The target is an archaeal ribosomal protein of the uL30 family.

Target sequence: MGKEEKPLVAAILIRGMINLPKEVKDTLHMLRMDKKNTCVVYEATPSTLGMMRKVQHVITFGPITKEMYAELIKKRAQPFNDRTTDSRGKIAYNKFKEIDGKKIKPYFHLNNPKGGFGRIKRGVNQGGALGRREEMDSLIKVMM

Starting nanobody (VHH): EVQLVESGGGLVQAGGSLRLSCVASGITISSRMMAWYRQPPGNERDWVATISKDDINYADSVKGRFTVSRDNAKNTLYLQMNSLEPEDTATYYCWDYWGFIWGQGTLVTVSS

Backbone model:
């Protein structure tokens, strides 16, 4: 198993997008988060974390284990059935993720968490739901 | 104020070893998600390794040769580099994921 395994970060959009500045909406679109309860998983890099920090007042995010990501794919992945190529016939790799030879959408739409998010206008350190968490596995599990 | 200070870089012959240190102040590094990155001359920063509470992950290019560890009493992150190759020549940086803080880097030059 010589596979490179960078650490992963997951983010979930937990507040609505009404009255958000254009810059914040643009960052959410770049992250592929366009509605409440959308979950995305990225390699944890300065670039991806920078984007998440920019929008941390409307998302929650943190480390996700590879085991939880695999379960998320198994239970919630939606197949990507649209054209993989642009109008010139070239593959548009930003439209999908490829896992085990299968193409899936680059995001997951999850259910509301059992018991709710709690206080969605406060950070996790203040007993709320927003911003960075120590781990995402527990929240994702109750949203599947 | 949070600071990360790398040291231990230098000139080493291929096949040699070096240990880099990253001393943290203003944060406690125990269980904290931190990384080593490197920037080869004229290139962008590349991921080397990450240490978290329960796990350590390495880039394929360094796996088996490099080891990350930390000393909580000294608040210091280490990178032990063995079997160095000229391709490992780079400025090495430590990174605090959650504080979004880079160190200033330490230069490693590996000669053949």
């Amino acid at each position: 198993m010589g596979k490179e395994e960078k650490p992963l970060v997951a983010a979930i959009l937990i507040r609505g997008m009404i009255n958000l500045p254009k810059e914040v909406k643009d960052t959410l679109h770049m992250l592929r988060m366009d509605k409440k309860n959308t979950c995305v998983v990225y390699e944890a890099t300065p670039s991806t974390l920078g984007m998440m920090r920019k929008v941390q007042h409307v998302i929650t995010f943190g480390p996700i284990t590879k085991e939880m990501y695999a379960e998320l794919i198994k239970k919630r992945a939606q197949p990507f059935n649209d054209r993989t190529t642009d109008s010139r016939g070239k593959i548009a790799y930003n439209k999908f993720k490829e896992i085990d030879g299968k193409k899936i959408k680059p995001y997951f739409h999850l259910n509301n968490p059992k018991g709710g998010f709690g206080r969605i206008k406060r950070g996790v350190n203040q007993g709320g739901a927003l911003g960075r968490r120590e781990e995402m596995d527990s929240l994702i599990k109750v949203m599947m | 104020e949070v600071q990360l200070v790398e040291s231990g870089g230098g000139l080493v012959q291929a096949g040699g070893s070096l240990r880099l240190s990253c001393v943290a102040s203003g944060i406690t590094i125990s269980s904290r998600m931190m990384a080593w990155y490197r920037q080869p001359p004229g290139n962008e920063r590349d991921w080397v390794a990450t240490i978290s509470k329960d796990d350590i992950n390495y880039a394929d290019s360094v796996k088996g040769r490099f080891t990350v560890s930390r000393d909580n009493a000294k608040n210091t992150l280490y990178l032990q580099m063995n079997s160095l190759e000229p391709e490992d020549t780079a400025t090495y940086y430590c990174w605090d994921y959650w504080g979004f803080i880079w160190g200033q880097g330490t230069l490693v030059t590996v000669s053949s």

All structures and effects on binding here come from computer modelling, and none has been measured.

W98H is predicted to weaken binding to the target sharply. In the starting nanobody, W98 of CDR3 (numbering runs sequentially along each chain) lies against the target's L49, F61, G62, P63 and R132, and its backbone hydrogen-bonds to target R53. With histidine there, the model finds no convincing way to dock the binder. The smaller, more polar ring probably cannot cover this largely nonpolar patch as the present pose requires, so the starting sequence remains the working design.

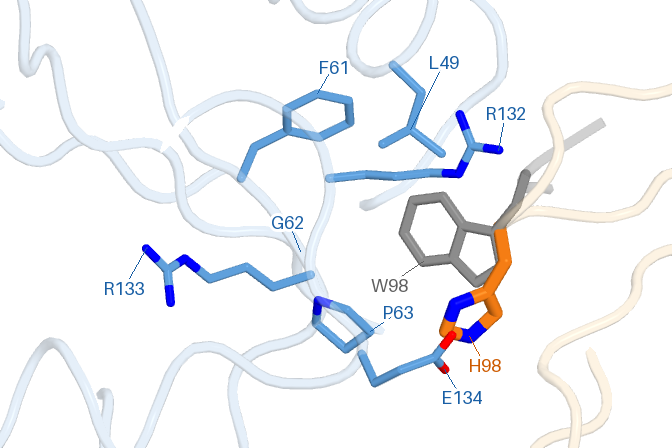
W98H near target L49, F61, P63 and R132, with the old side chain in gray, the new one in orange and target residues in blue. These views use one predicted model apiece and draw its polar contacts as dashes; the text goes by what most predictions agree on, which may be fewer bonds.

T50D+F100I appears highly detrimental to predicted binding, and no reliable complex emerges. Before the swaps, T50 in CDR2 rests on target P7, while F100 in CDR3 covers P46, L49, G50 and R53 along a target helix. Aspartate brings a charge to a proline ring that cannot pair with it, and isoleucine lacks the broad face of phenylalanine. Either could be responsible, and both are dropped.

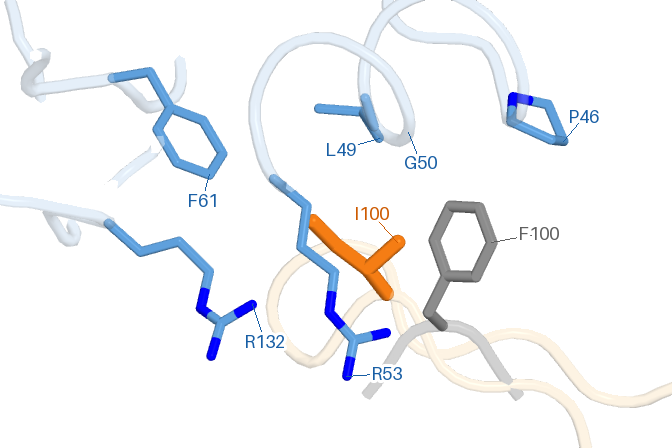
F100I beside target P46, L49, G50 and R53.

The model's verdict on N57Y is improved binding. The CDR2 asparagine only grazes target E5, whereas tyrosine lies along E5, K6 and P7 in the loop near the target's N-terminus. An aromatic ring suits a proline and the aliphatic stems of charged residues, and the added coverage seems to outweigh a lost hydrogen bond from binder D60 to the backbone of target E4. N57Y joins the working design.

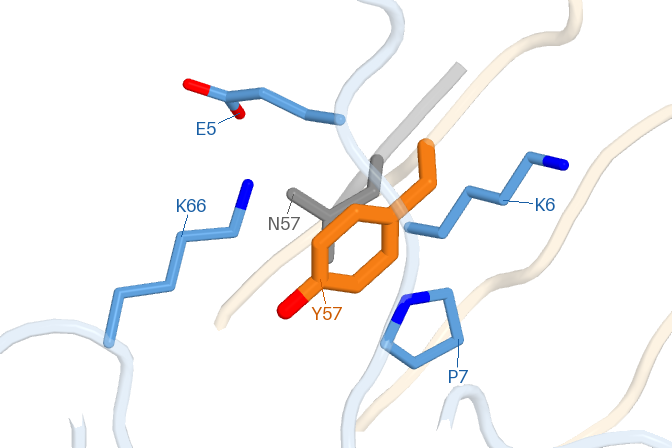
N57Y with target E5, K6, P7 and K66.

The computed outcome of D55E is no real change in binding to the target. Neither acid makes a lasting target contact from this CDR2 position, so the extra methylene apparently has nothing to reach in this pose. D55 stays.

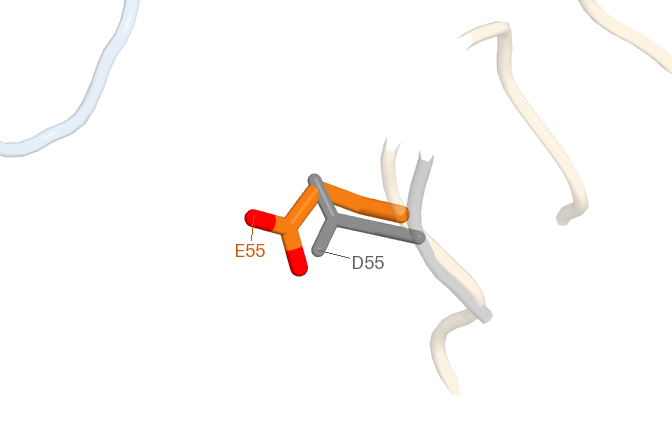
D55E, with no target residue close enough to be drawn.

W95F+Y97I is expected to weaken binding severely. In the working design these CDR3 residues share a patch of the target, with W95 against T45, P46 and L49, and Y97 against A44 and L49. The variant has no dependable docked structure. Both replacements are hydrophobic but smaller, which suggests that shape matters here as well as nonpolar character, though the pair does not tell us which swap does the harm. Neither is kept.

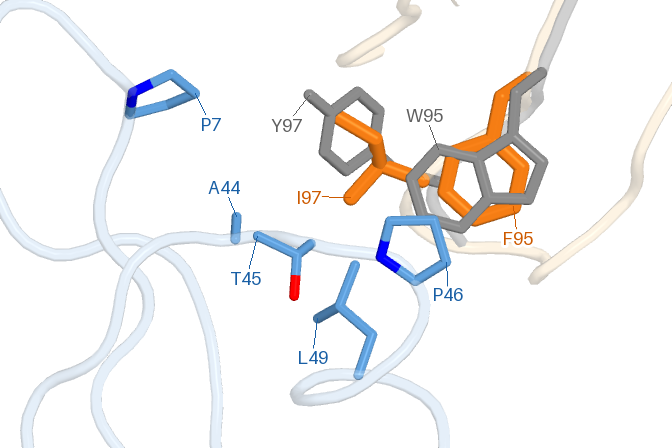
W95F+Y97I around target A44, T45, P46 and L49.

M33L appears detrimental to binding in the model. M33 in CDR1 sits against target P7, and leucine gives up that contact for a faint brush with target P63. Binder W98 picks up a contact with target F61, but the design still falls behind. Methionine's longer, unbranched chain is probably better at reaching P7, and it is retained.

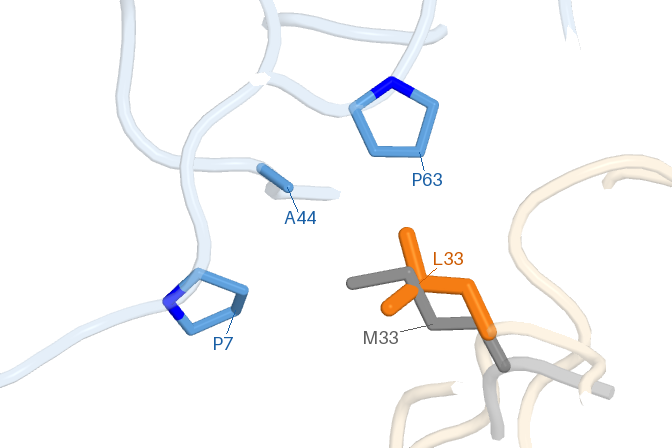
M33L among target P7, A44 and P63.

The verdict on F100A is reduced predicted binding. Of the helix residues that phenylalanine covers, alanine keeps only target R53, letting go of P46, L49 and G50. Binder W98 also loses touch with target L49. The ring therefore seems both to bury surface itself and to help seat its CDR3 neighbor. The working design keeps F100.

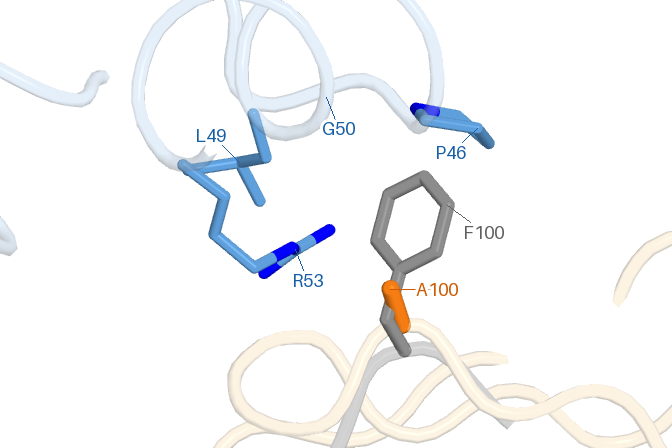
F100A facing target P46, L49, G50 and R53.

The modelled outcome of W98K+G99I is a heavy loss of binding to the target. Beforehand, W98 contacts target L49, P63 and R132 and makes its backbone hydrogen bond to R53, which binder G99 just skims. Afterward the binder cannot be placed with any certainty. Lysine puts a positive charge near the target's arginines, while isoleucine adds bulk and restricts a backbone that glycine left flexible. Both are plausible causes, and both swaps are discarded.

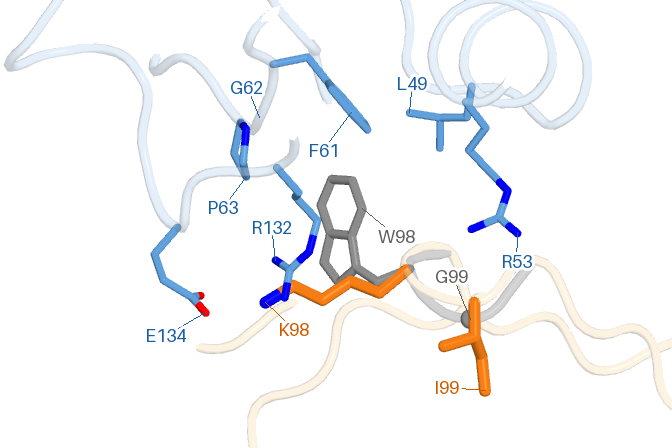
W98K+G99I laid onto the earlier design's pose, near target L49, R53, P63 and R132.

Y97R is predicted to weaken binding drastically, leaving no trustworthy pose. The tyrosine lies against target A44 and L49, whose nonpolar side chains offer nothing to balance arginine's charge. The likely problem is burying that charge, so Y97 stays in the working design.

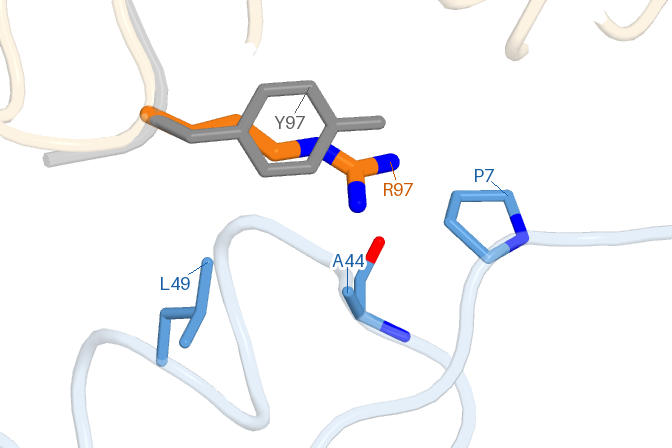
Y97R laid onto the earlier design's pose, beside target P7, A44 and L49.

S52Y appears beneficial to predicted binding. Serine at this CDR2 position has no consistent contact, but tyrosine reaches target P63, I64 and T65 and hydrogen-bonds to the backbone of target E134. It plausibly works by combining a long, flat packing surface with a polar tip.

The whole binder also shifts. Its R32 gains a salt bridge to target E134, M33 reaches target P63, and W47 reaches target P7. In exchange, binder W98 leaves target L49 and P63, and F100 leaves target P46. S52Y is carried forward, so the working design now has a different pose.

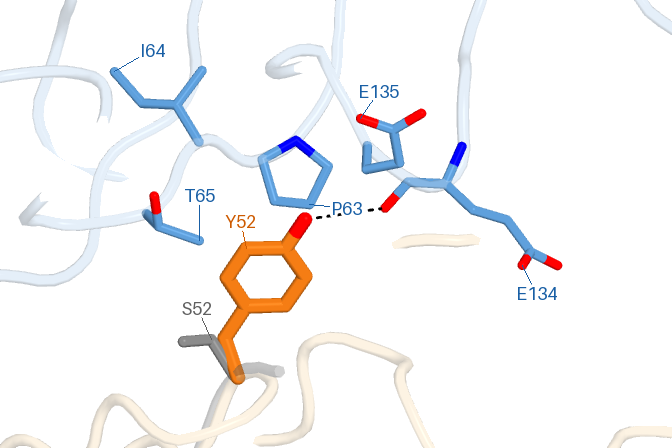
S52Y with target P63, I64, T65 and E134, the old binder laid onto the new pose.

The computed verdict on Y97L+W98H is improved binding. In the shifted pose, Y97 contacts target L49, F61, G62 and P63 and hydrogen-bonds to the G62 backbone, and leucine retains only L49. H98 does what W98 now does, lying along target R132, R133 and E134 with a backbone hydrogen bond to R132. These contacts do not explain the gain, and neither swap can take the credit alone.

The contrast with W98H in the starting sequence is useful, though. Position 98 has moved from a largely nonpolar patch to a charged loop, where histidine may be easier to accommodate. Both swaps enter the working design.

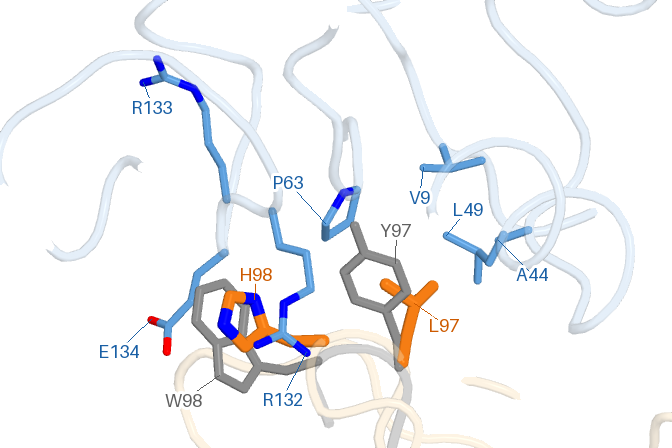
Y97L+W98H with target L49, P63, R132, R133 and E134.

The predicted outcome of W95L is a loss of binding to the target. Tryptophan spans target T45, P46 and L49, while leucine holds only L49, and the binder moves. Its framework makes new contacts, with Y37 hydrogen-bonding to the backbone of target A44, R45 meeting target P46 and W47 meeting target E5. However, binder S31 and R32 lose their hydrogen bond and salt bridge to target E134. The large indole seems to hold an orientation that benefits CDR1 as well, and W95 is kept.

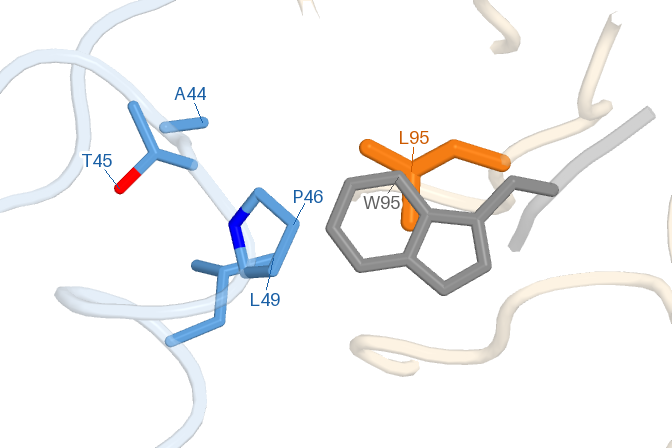
W95L next to target A44, T45, P46 and L49.

T50F+Y52M is expected to weaken binding greatly, and the model settles on no credible complex. In the working design, T50 touches target P7, while Y52 lies on target P63 and T65 and hydrogen-bonds to the E134 backbone. Phenylalanine may be too bulky for the threonine's space, and methionine has neither tyrosine's ring nor its hydroxyl. Their effects cannot be separated, and neither is adopted.

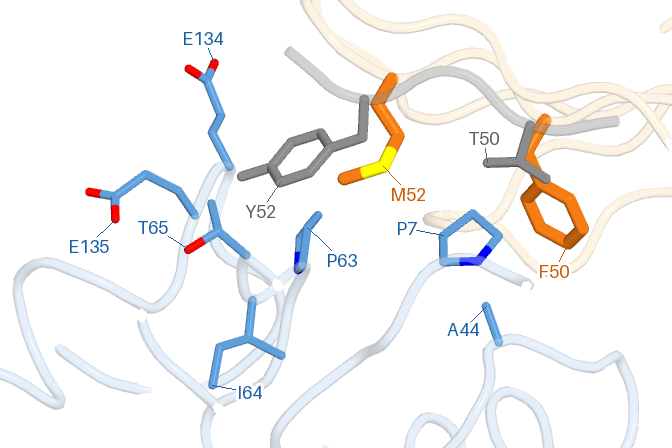
T50F+Y52M near target P7, P63, T65 and E134.

L97S appears inconsequential for modelled binding. Leucine's contact with target L49 fades to a light touch with serine. Elsewhere, binder M33 gains target A44 and D55 gains target T65, while R32 loses its packing against target E134. These changes may roughly cancel, and in this pose position 97 does not seem to need a large side chain. The working design stays with L97.

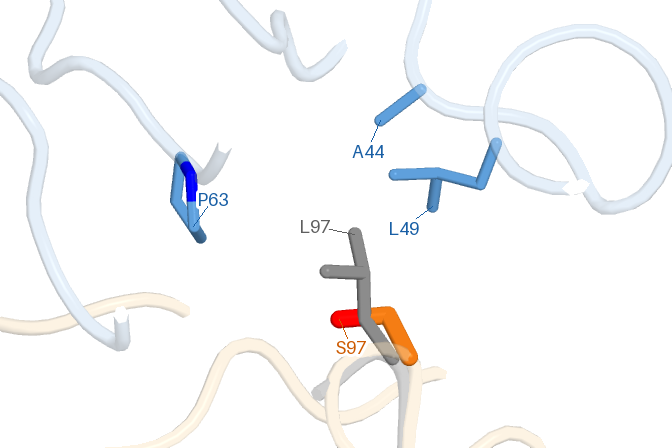
L97S beside target A44, L49 and P63.

The verdict on Y52T is much reduced binding in the prediction, with no well-defined pose remaining. Threonine has a hydroxyl, but it is probably too short to cover target P63 and T65 and reach the E134 backbone as tyrosine does. Serine was tolerated here in the original arrangement, so the later CDR3 swaps may have left the binder more dependent on the tyrosine. Y52 stays.

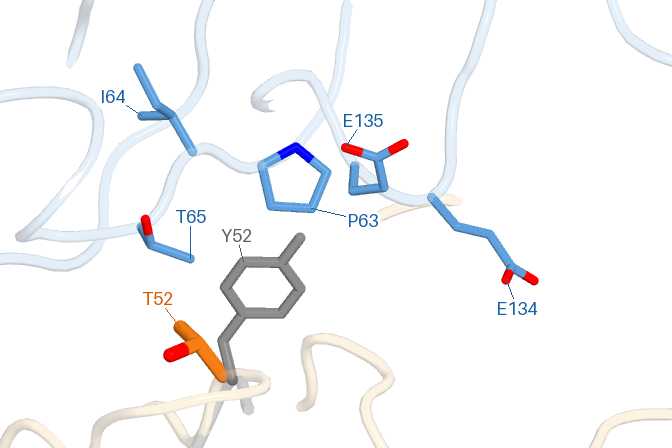
Y52T laid onto the earlier design's pose, near target P63, T65 and E134.

The best design overall carries S52Y+N57Y+Y97L+W98H. It is predicted to bind far better than the starting nanobody, and its interface is modelled with confidence.

Final sequence: EVQLVESGGGLVQAGGSLRLSCVASGITISSRMMAWYRQPPGNERDWVATIYKDDIYYADSVKGRFTVSRDNAKNTLYLQMNSLEPEDTATYYCWDLHGFIWGQGTLVTVSS

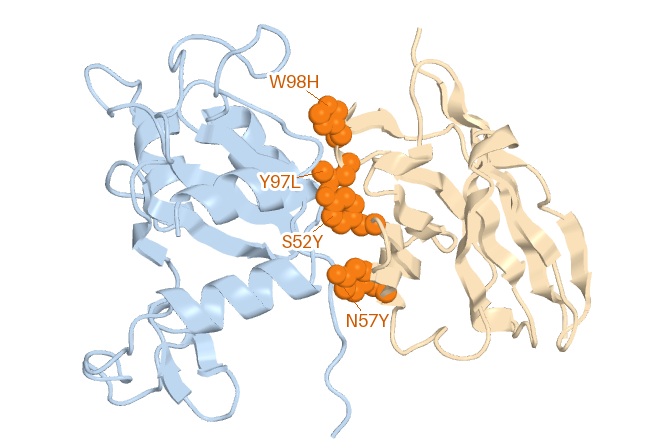
The final complex, with the target in pale blue, the binder in pale orange and the side chains that differ from the start as orange spheres.

For this target, the predictions favor aromatic side chains spread over its proline-bearing surfaces. In CDR2, tyrosine at 57 covers target E5, K6, P7 and K66, and tyrosine at 52 covers target P63 and T65 while bonding to the E134 backbone. In CDR3, tryptophan at 95 spans target T45, P46 and L49, and phenylalanine at 100 ends up against target L49, R53, F61 and R132. Binder M33 supplies flexible reach to target P7 and P63, while framework Y37 and W102 flank target P46 and W47 lies along the target's N-terminal loop.

The target's charged loop from R132 to E134 suits polar partners, with binder S31 and R32 engaging E134 and H98 lying alongside, although histidine succeeds only in the shifted pose and together with L97. Position 97 then accepts leucine or serine about equally. The predictions argue against shrinking the rings at 52, 95 or 100, replacing M33 with leucine, or putting arginine at 97 against target A44 and L49. T50 and G99 are safest left alone, though they were changed only in pairs.